Scientist: The target is the transcription regulator PadR N-terminal domain-containing protein, possibly just one domain of it: MEDKVLRKLFLGFIQIHILHHASEHPIFGLWMLEELKEHGYNISAGTLYPILHSMEADGLLRKEEQNVDGKIRKYYSTTEKGASVLKEARLKAYELFKEIKE
The binder is a nanobody, numbered straight along its chain, and its starting sequence is: QVQLQESGGGLVQAGSSLRLACAATGSISSVFAYGWYRQAPGKQRGMVAIIFKSGKTLYADSVKGRFTISRDNAKNTVYLQMNSLKPEDTATYYCHAPTSLRGGGSGGLAFYWGQGTQVTVSS

Predicted starting complex, target first:
Amino acid sequence: MEDKVLRKLFLGFIQIHILHHASEHPIFGLWMLEELKEHGYNISAGTLYPILHSMEADGLLRKEEQNVDGKIRKYYSTTEKGASVLKEARLKAYELFKEIKE
Amino acid sequence: QVQLQESGGGLVQAGSSLRLACAATGSISSVFAYGWYRQAPGKQRGMVAIIFKSGKTLYADSVKGRFTISRDNAKNTVYLQMNSLKPEDTATYYCHAPTSLRGGGSGGLAFYWGQGTQVTVSS
Repeated sequence: MEDKVLRKLFLGFIQIHILHHASEHPIFGLWMLEELKEHGYNISAGTLYPILHSMEADGLLRKEEQNVDGKIRKYYSTTEKGASVLKEARLKAYELFKEIKE
Repeated sequence: QVQLQESGGGLVQAGSSLRLACAATGSISSVFAYGWYRQAPGKQRGMVAIIFKSGKTLYADSVKGRFTISRDNAKNTVYLQMNSLKPEDTATYYCHAPTSLRGGGSGGLAFYWGQGTQVTVSS
């Protein structure tokens, strides 16, 4: 159904969205899933949650857990490393848009 | 430290509305979201609705379309408007405030709770 190149690009854009929003305040999976749908991404929890886990493992996000009667909610915040990546991604995205607009 | 005081609970008939309020005091500048959780007897406490400082809201599926969370930043008060109440909504409702402990460096999160307010919906 979907173009493989376009899917890879959107997964990259989604990671930039995650870094941006998690830098403004801690977020969790359901929050981010709803936010991405509002931006027109059709992404499932089964795709998004491994991305969050991978970004935490790579040091781009830090995770903190809330336990409410045995139910765990994972909050993510952008680390200093993640913020540096976001800054570079913003510069490259702006340059790319300038190059390919029209 | 964040103090949360709920009000507005009560006994109502099915189909009625109630509005819960949660007044927040103390070190509230680091609160990044406010939420409502509920717990019926013998059940685990579950999320009902959350509003983030960005304005984004989230709801449990069981209350979507019936409940609305809102915030008055000037009064540091969070509301839960509960319409079309059902007996299944009977629970103690707790105000909740996830808070960033970072004051200028890395830190953790703290999670503050109110004492709860009872909502009982009869047939």
Where on the target does it sit, and what holds it there?

Colleague: All of this is computed: the structures and the binding effects described here are predictions, and none has been measured. In the model, the nanobody covers a site with three characters. One is greasy and aromatic, built from the target's Pro26, Phe28, Trp31 and Tyr75, with His25 beside them. One is a row of acids on a helix, Glu34, Glu35 and Glu38. The third is a strand region running from Glu64 to Tyr75, which includes Val68, Asp69, Lys71 and Arg73.

On the binder's side, Phe32 in CDR1 packs against His25, Pro26 and Tyr75. In CDR2, Phe52 and Leu58 cover Phe28 and Trp31, while Lys56 forms salt bridges with Glu35 and Glu38. CDR3 brings Leu109 and Phe111 to Tyr75. The framework helps too: Tyr37, Arg45 and Trp113 pack on Val68, and Gln44 reaches Asp69 and Lys71.

Scientist: Start with CDR2. What does the mutation phenylalanine 52 to leucine do to the starting design?

Colleague: Predicted affinity falls, so the starting design remains the best design so far. Phe52 packs on the target's His25, Phe28 and Trp31, whereas Leu52 keeps only Trp31. Nearby, the binder's Lys53 loses its packing on His25 and Lys56 loses its packing on Glu34. Arg45 gains a salt bridge with the target's Asp69, but that doesn't make up the difference. The likely reason is that leucine is smaller and not aromatic, so it covers less of this ring-rich patch.

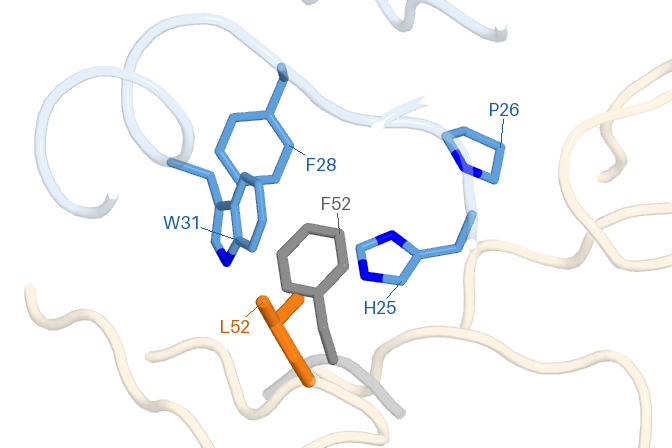
Phenylalanine 52 (gray) to leucine (orange), with the target's His25, Pro26, Phe28 and Trp31 in blue. The close-ups each come from a single predicted structure, whose polar contacts are dashed; a bond that most other predictions lack is treated as absent in the text.

Scientist: Now CDR1, again on the starting design: phenylalanine 32 to leucine?

Colleague: Predicted affinity falls sharply, and the starting design stays in place. Phe32 packs on the target's His25, Pro26 and Tyr75. With Leu32, the prediction no longer settles on a pose it can trust, so there are no new contacts worth reading. Both side chains are hydrophobic, so what is lost is probably the aromatic ring and its size.

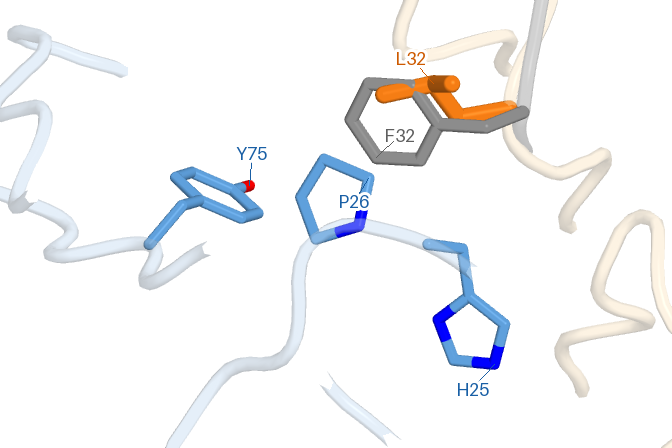
Phenylalanine 32 (gray) to leucine (orange), with the target's His25, Pro26 and Tyr75 in blue.

Scientist: What about CDR3, with serine 100 to threonine on the starting design?

Colleague: Predicted affinity rises, and this variant becomes the best design so far. Ser100 has no lasting contact with the target, while Thr100 packs on Pro26. Threonine is serine plus a methyl group, and that small piece of greasy surface plausibly suits a proline. The model also drops the hydrogen bond from the backbone of the binder's Leu109 to Glu64, yet the variant still comes out ahead.

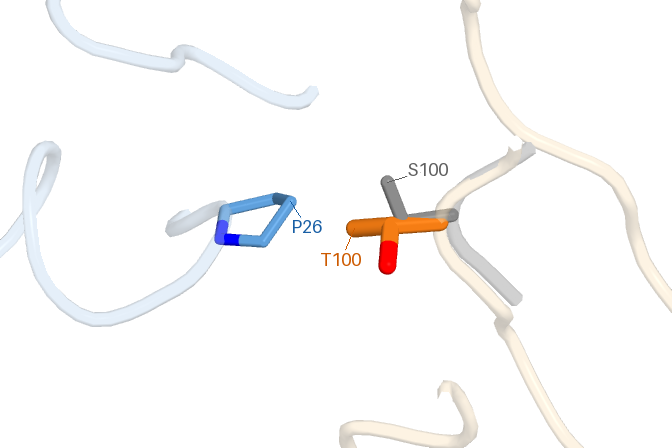
Serine 100 (gray) to threonine (orange), with the target's Pro26 in blue.

Scientist: With Thr100 carried forward, does phenylalanine 52 to leucine look any different?

Colleague: No, predicted affinity falls again, and the Thr100 design is kept. The losses repeat: Leu52 holds on to Trp31 but gives up His25 and Phe28, Lys53 no longer packs on His25, and Lys56 no longer packs on Glu34. This time the Leu109 backbone hydrogen bond to Glu64 returns, and the variant is still worse. The same inference fits, that a smaller, non-aromatic side chain covers too little here.

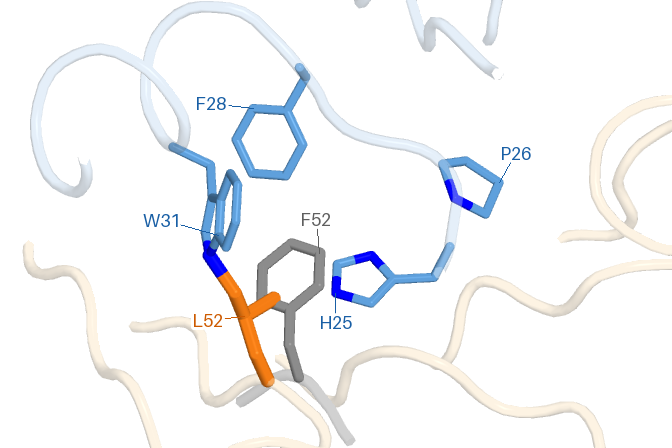
Phenylalanine 52 (gray) to leucine (orange) in the Thr100 design, with the target's His25, Pro26, Phe28 and Trp31 in blue.

Scientist: Staying in CDR2, what happens with isoleucine 50 to glutamate on the Thr100 design?

Colleague: Predicted affinity rises, so the best design so far now carries both Thr100 and Glu50. Ile50 packs on the target's Phe28. Glu50 gives that up and forms a salt bridge with Arg73 instead. The pairing of opposite charges probably outweighs the lost greasy contact. Two other contacts appear in the model: the side chain of Lys53 hydrogen-bonds to the backbone of Glu24, and the Leu109 backbone bond to Glu64 is back.

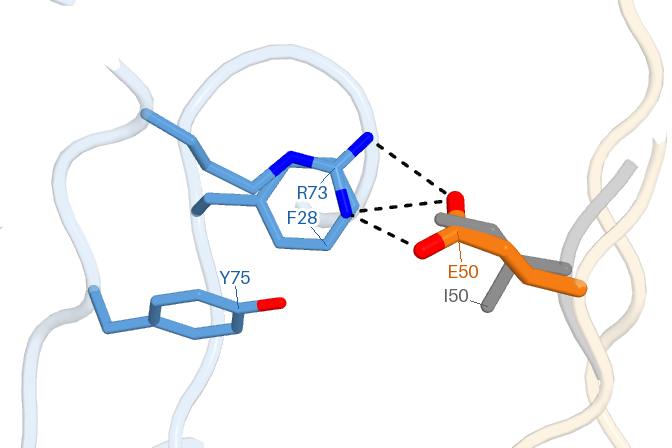
Isoleucine 50 (gray) to glutamate (orange), with the target's Phe28, Arg73 and Tyr75 in blue.

Scientist: And leucine 58 to proline, near the end of CDR2, on that design?

Colleague: Predicted affinity falls, and the Thr100 and Glu50 design stands. Leu58 packs on the target's Phe28, Trp31 and Glu34, and Pro58 keeps none of those contacts. Gln39 in the framework also loses its hydrogen bond to Asp69, while Ser54 picks up some packing on His25. The simplest reading is that a hydrophobic side chain has been taken off a hydrophobic patch and nothing comparable replaces it.

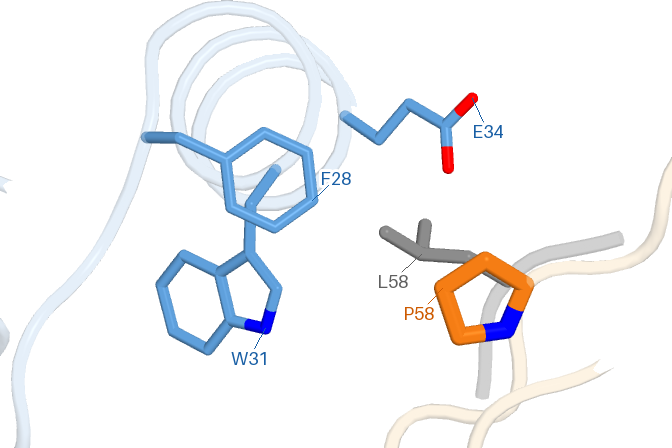
Leucine 58 (gray) to proline (orange), with the target's Phe28, Trp31 and Glu34 in blue.

Scientist: Lys53 has just gained a hydrogen bond. What does lysine 53 to serine do?

Colleague: Predicted affinity hardly changes, and the best design so far keeps its lysine. Lys53 packs on His25 and its side chain bonds to the backbone of Glu24. Ser53 is too short to keep much of this and only grazes His25. The Leu109 backbone bond to Glu64 disappears as well. Since so little changes in the ranking, these contacts probably contribute little, even though they look useful on paper.

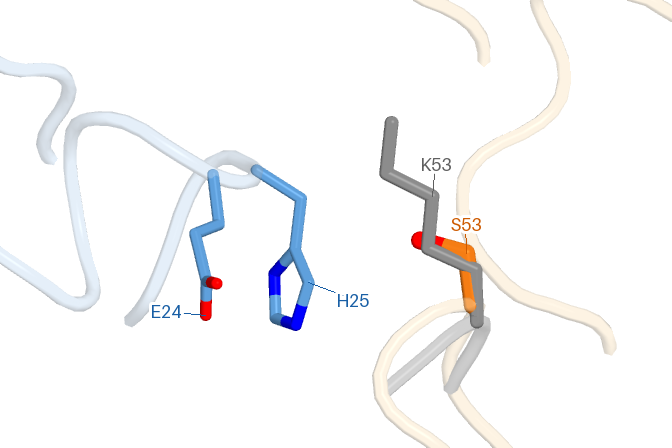
Lysine 53 (gray) to serine (orange), with the target's Glu24 and His25 in blue.

Scientist: The target has acids at Glu64 and Glu65, close to the tip of CDR3. How does glycine 108 to lysine fare?

Colleague: Predicted affinity stays about level, so Gly108 remains. The glycine has only a marginal contact with Glu64, and so does the lysine. Opposite charges could attract here, but no salt bridge shows up in the model. A charge near an acid seems to count for little unless the two actually pair.

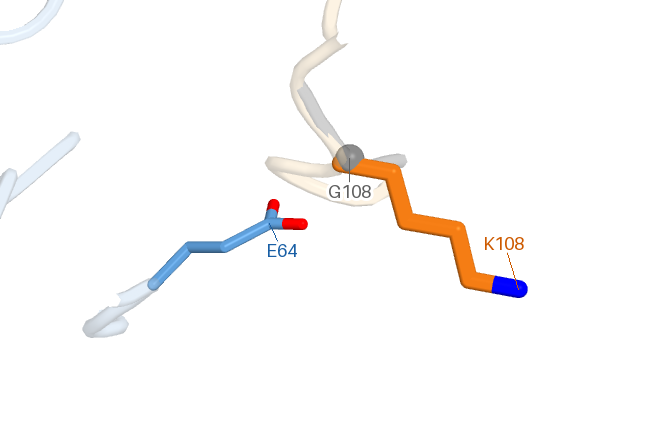
Glycine 108 (gray) to lysine (orange), with the target's Glu64 in blue.

Scientist: Lys56 does pair with acids. What about lysine 56 to arginine?

Colleague: Predicted affinity is essentially unchanged, and lysine is kept. The contacts match one for one: either side chain packs on the target's Trp31, Glu34 and Glu35 and forms salt bridges with Glu35 and Glu38. Both are long and positively charged, which is probably all this spot asks for.

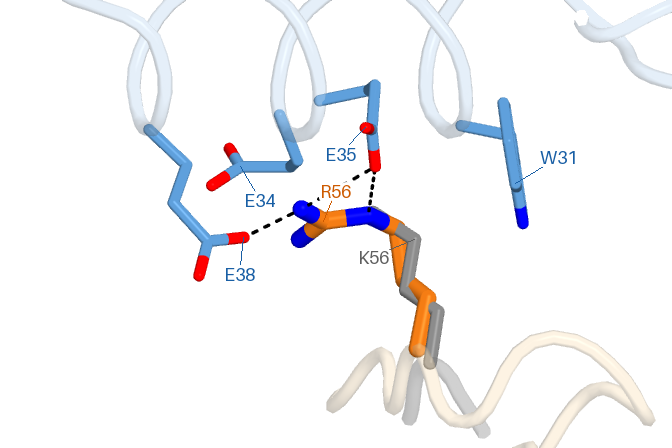
Lysine 56 (gray) to arginine (orange), with the target's Trp31, Glu34, Glu35 and Glu38 in blue.

Scientist: Back in CDR3, what does leucine 109 to glutamate do?

Colleague: Predicted affinity falls sharply, and Leu109 stays. In the best design so far, it packs on the target's Pro26, Glu64 and Tyr75, and its backbone bonds to Glu64. Glu109 keeps no lasting contact, and the whole binder shifts in the model. Gln39 and Gln44 lose their contacts with Asp69, while Arg45 now packs on Asp69 and His96 on Val68. The likely cause is a negative charge placed where a greasy side chain had been, right beside the target's own Glu64.

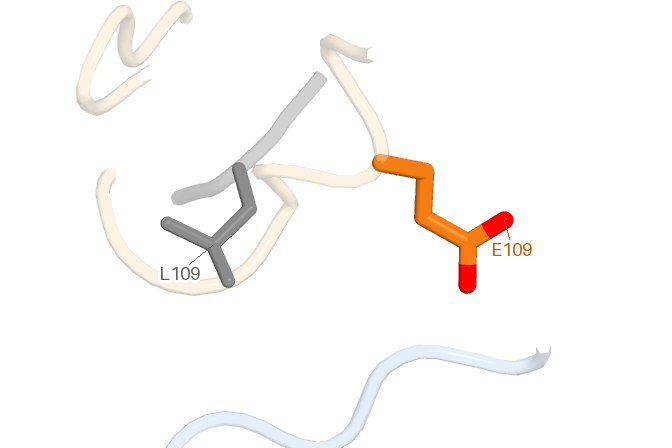
Leucine 109 (gray) to glutamate (orange), with the old binder laid onto the new pose; no target residue is close enough to be drawn.

Scientist: Proline 98 to leucine, then, at the other end of CDR3?

Colleague: Predicted affinity falls sharply here too, so Pro98 stays. This one is harder to explain. Pro98 only brushes the target's Tyr75, and Leu98 actually packs on it. Against that, Phe111 loses its own packing on Tyr75, and Gln39 loses its hydrogen bond to Asp69. Those losses point in the right direction, but the contacts don't account for so large a drop.

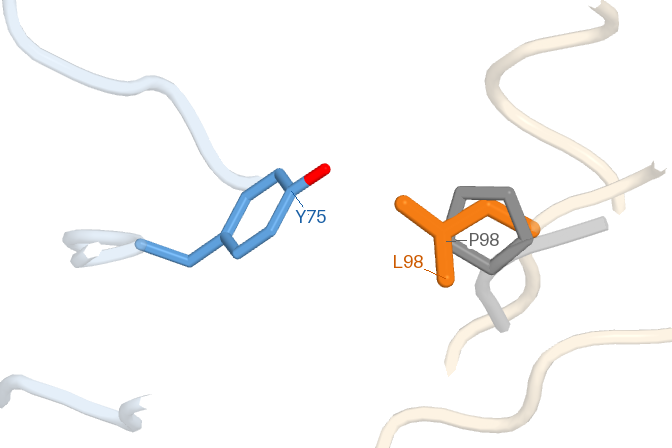
Proline 98 (gray) to leucine (orange), with the target's Tyr75 in blue.

Scientist: What about glycine 107 to arginine, another positive charge near the tip of that loop?

Colleague: Predicted affinity barely moves, and the glycine is kept. Gly107 is at the fringe of Glu64, and Arg107 gets no closer to a real contact. As with lysine at 108, the added charge finds no partner in the model, which probably explains the flat result.

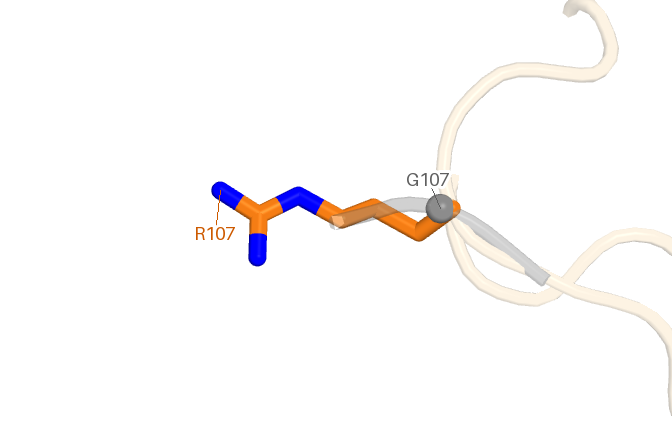
Glycine 107 (gray) to arginine (orange); no target residue is close enough to be drawn.

Scientist: Threonine 57 sits between Lys56 and Leu58. Does threonine 57 to arginine matter?

Colleague: Predicted affinity holds steady, and Thr57 stays. The threonine has only a faint contact with the target's Glu34, and Arg57 has no lasting contact at all, despite the acids nearby. Its neighbors do the work, while position 57 itself appears to lie at the margin.

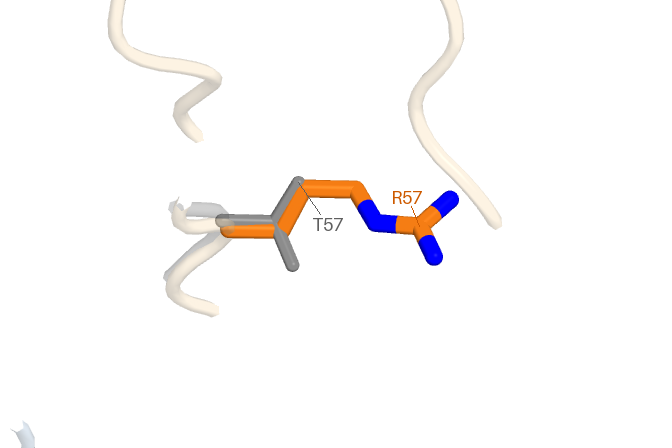
Threonine 57 (gray) to arginine (orange); no target residue is close enough to be drawn.

Scientist: Glu50 has joined the design since Phe52 was last examined. What does phenylalanine 52 to leucine do now?

Colleague: Predicted affinity falls sharply, and Phe52 is retained. Once more, Leu52 keeps Trp31 and loses His25 and Phe28. The Lys53 side-chain bond to the backbone of Glu24 goes too, although the serine variant at 53 lost that same bond at little cost. The shortfall in aromatic coverage is therefore the likelier reason. Why the drop is larger than before isn't clear from the contacts.

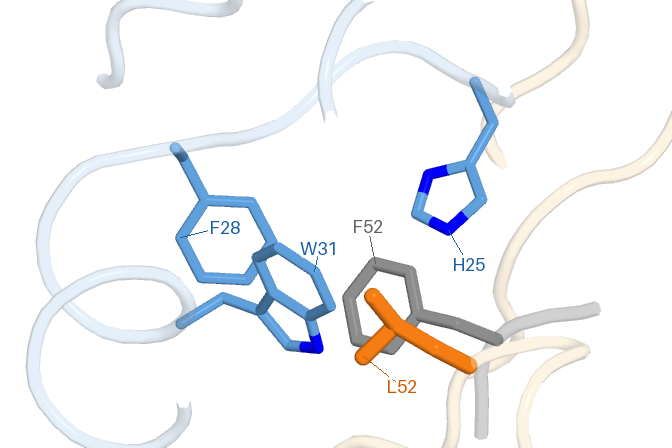
Phenylalanine 52 (gray) to leucine (orange) in the Thr100 and Glu50 design, with the target's His25, Phe28 and Trp31 in blue.

Scientist: And a gentler change at 57, threonine to serine?

Colleague: Predicted affinity is much the same, so the threonine remains. Ser57 loses the faint touch on Glu34 and gains nothing. A small polar residue and a large charged one both leave the ranking where it was, which fits a position that contributes little.

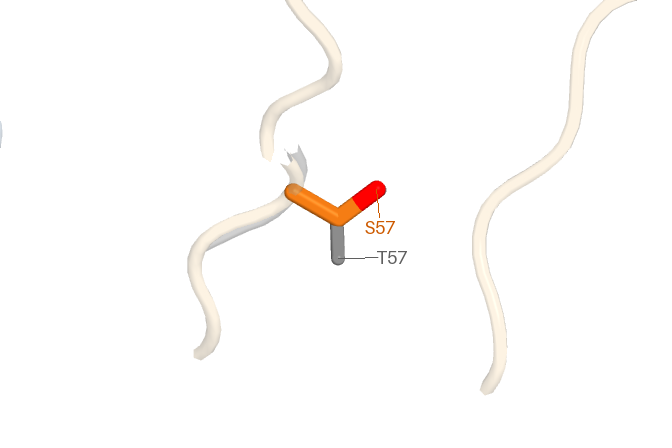
Threonine 57 (gray) to serine (orange); no target residue is close enough to be drawn.

Scientist: Lysine 53 to threonine?

Colleague: Predicted affinity shows no real change, and the lysine is kept. Thr53 loses the bond to the backbone of Glu24 and has only a light contact with His25, much as Ser53 does. Two shorter, uncharged residues now give the same answer, so the lysine's extra reach probably adds little.

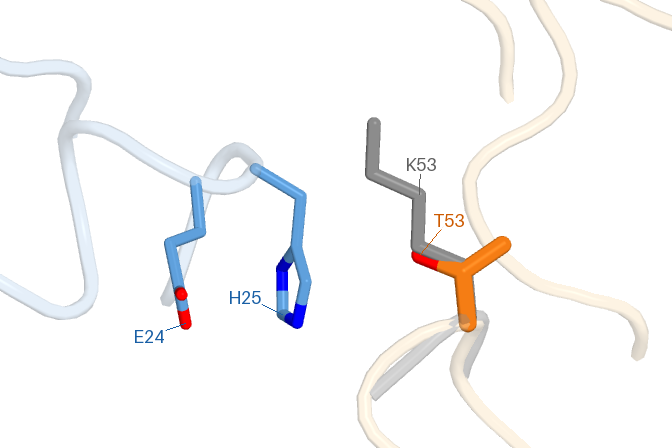
Lysine 53 (gray) to threonine (orange), with the target's Glu24 and His25 in blue.

Scientist: Methionine is longer and more flexible than leucine. How does phenylalanine 32 to methionine do?

Colleague: Predicted affinity falls sharply, and Phe32 stays. As with leucine, the prediction finds no pose it can stand behind, so the contacts with His25, Pro26 and Tyr75 can't be counted on. Methionine is hydrophobic and fairly large, so its failure strengthens the inference that the aromatic ring itself matters here.

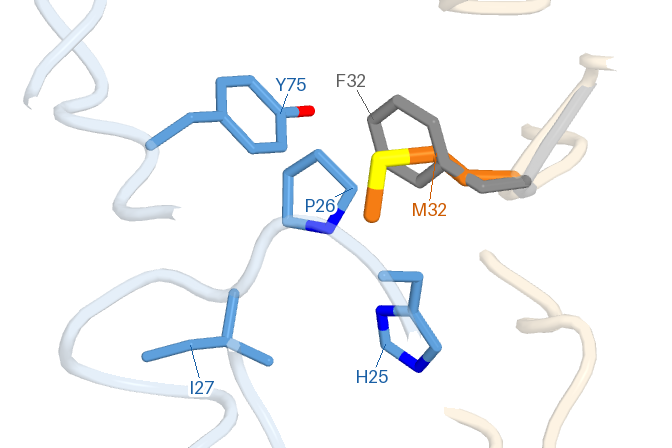
Phenylalanine 32 (gray) to methionine (orange), with the variant laid onto the earlier design's pose and the target's His25, Pro26, Ile27 and Tyr75 in blue.

Scientist: So which design ends up best overall?

Colleague: The one with two mutations, serine 100 to threonine and isoleucine 50 to glutamate. Its predicted affinity is far above the starting design's, and its modelled interface is confident. Its sequence is: QVQLQESGGGLVQAGSSLRLACAATGSISSVFAYGWYRQAPGKQRGMVAEIFKSGKTLYADSVKGRFTISRDNAKNTVYLQMNSLKPEDTATYYCHAPTTLRGGGSGGLAFYWGQGTQVTVSS

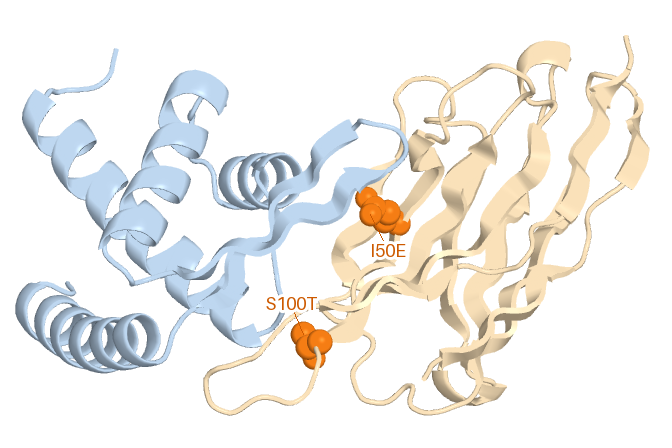
The whole final complex, with the target in pale blue, the binder in pale orange and the side chains that differ from the start, Glu50 and Thr100, as orange spheres.

Scientist: What does this target want from a binder?

Colleague: The predictions favor aromatic rings over the greasy patch. Phe32 belongs against His25, Pro26 and Tyr75, where neither leucine nor methionine can stand in. Phe52 belongs against His25, Phe28 and Trp31, where leucine does worse in each background tried. Leu58 and Leu109 should stay hydrophobic; proline at 58 and glutamate at 109 both cost predicted affinity, the latter heavily.

Charge helps where it finds a partner. Glutamate at 50 pairs with Arg73, and a long positive side chain at 56, lysine or arginine, pairs with Glu35 and Glu38. Positive charges at 57, 107 and 108 make no such pairs and bring no gain. At 100, threonine's small contact with Pro26 is favored over serine.

Positions 53 and 57 tolerate the changes tried, so they leave room for other needs. Pro98 is best left alone, though the reason is unclear. The framework contacts around Val68 and Asp69 look supportive, but no variant tests them directly.

The things to avoid are shrinking the aromatics, putting an acid beside Glu64, and trusting a contact count alone. The hydrogen bonds made by Lys53 and by the Leu109 backbone come and go without deciding the ranking.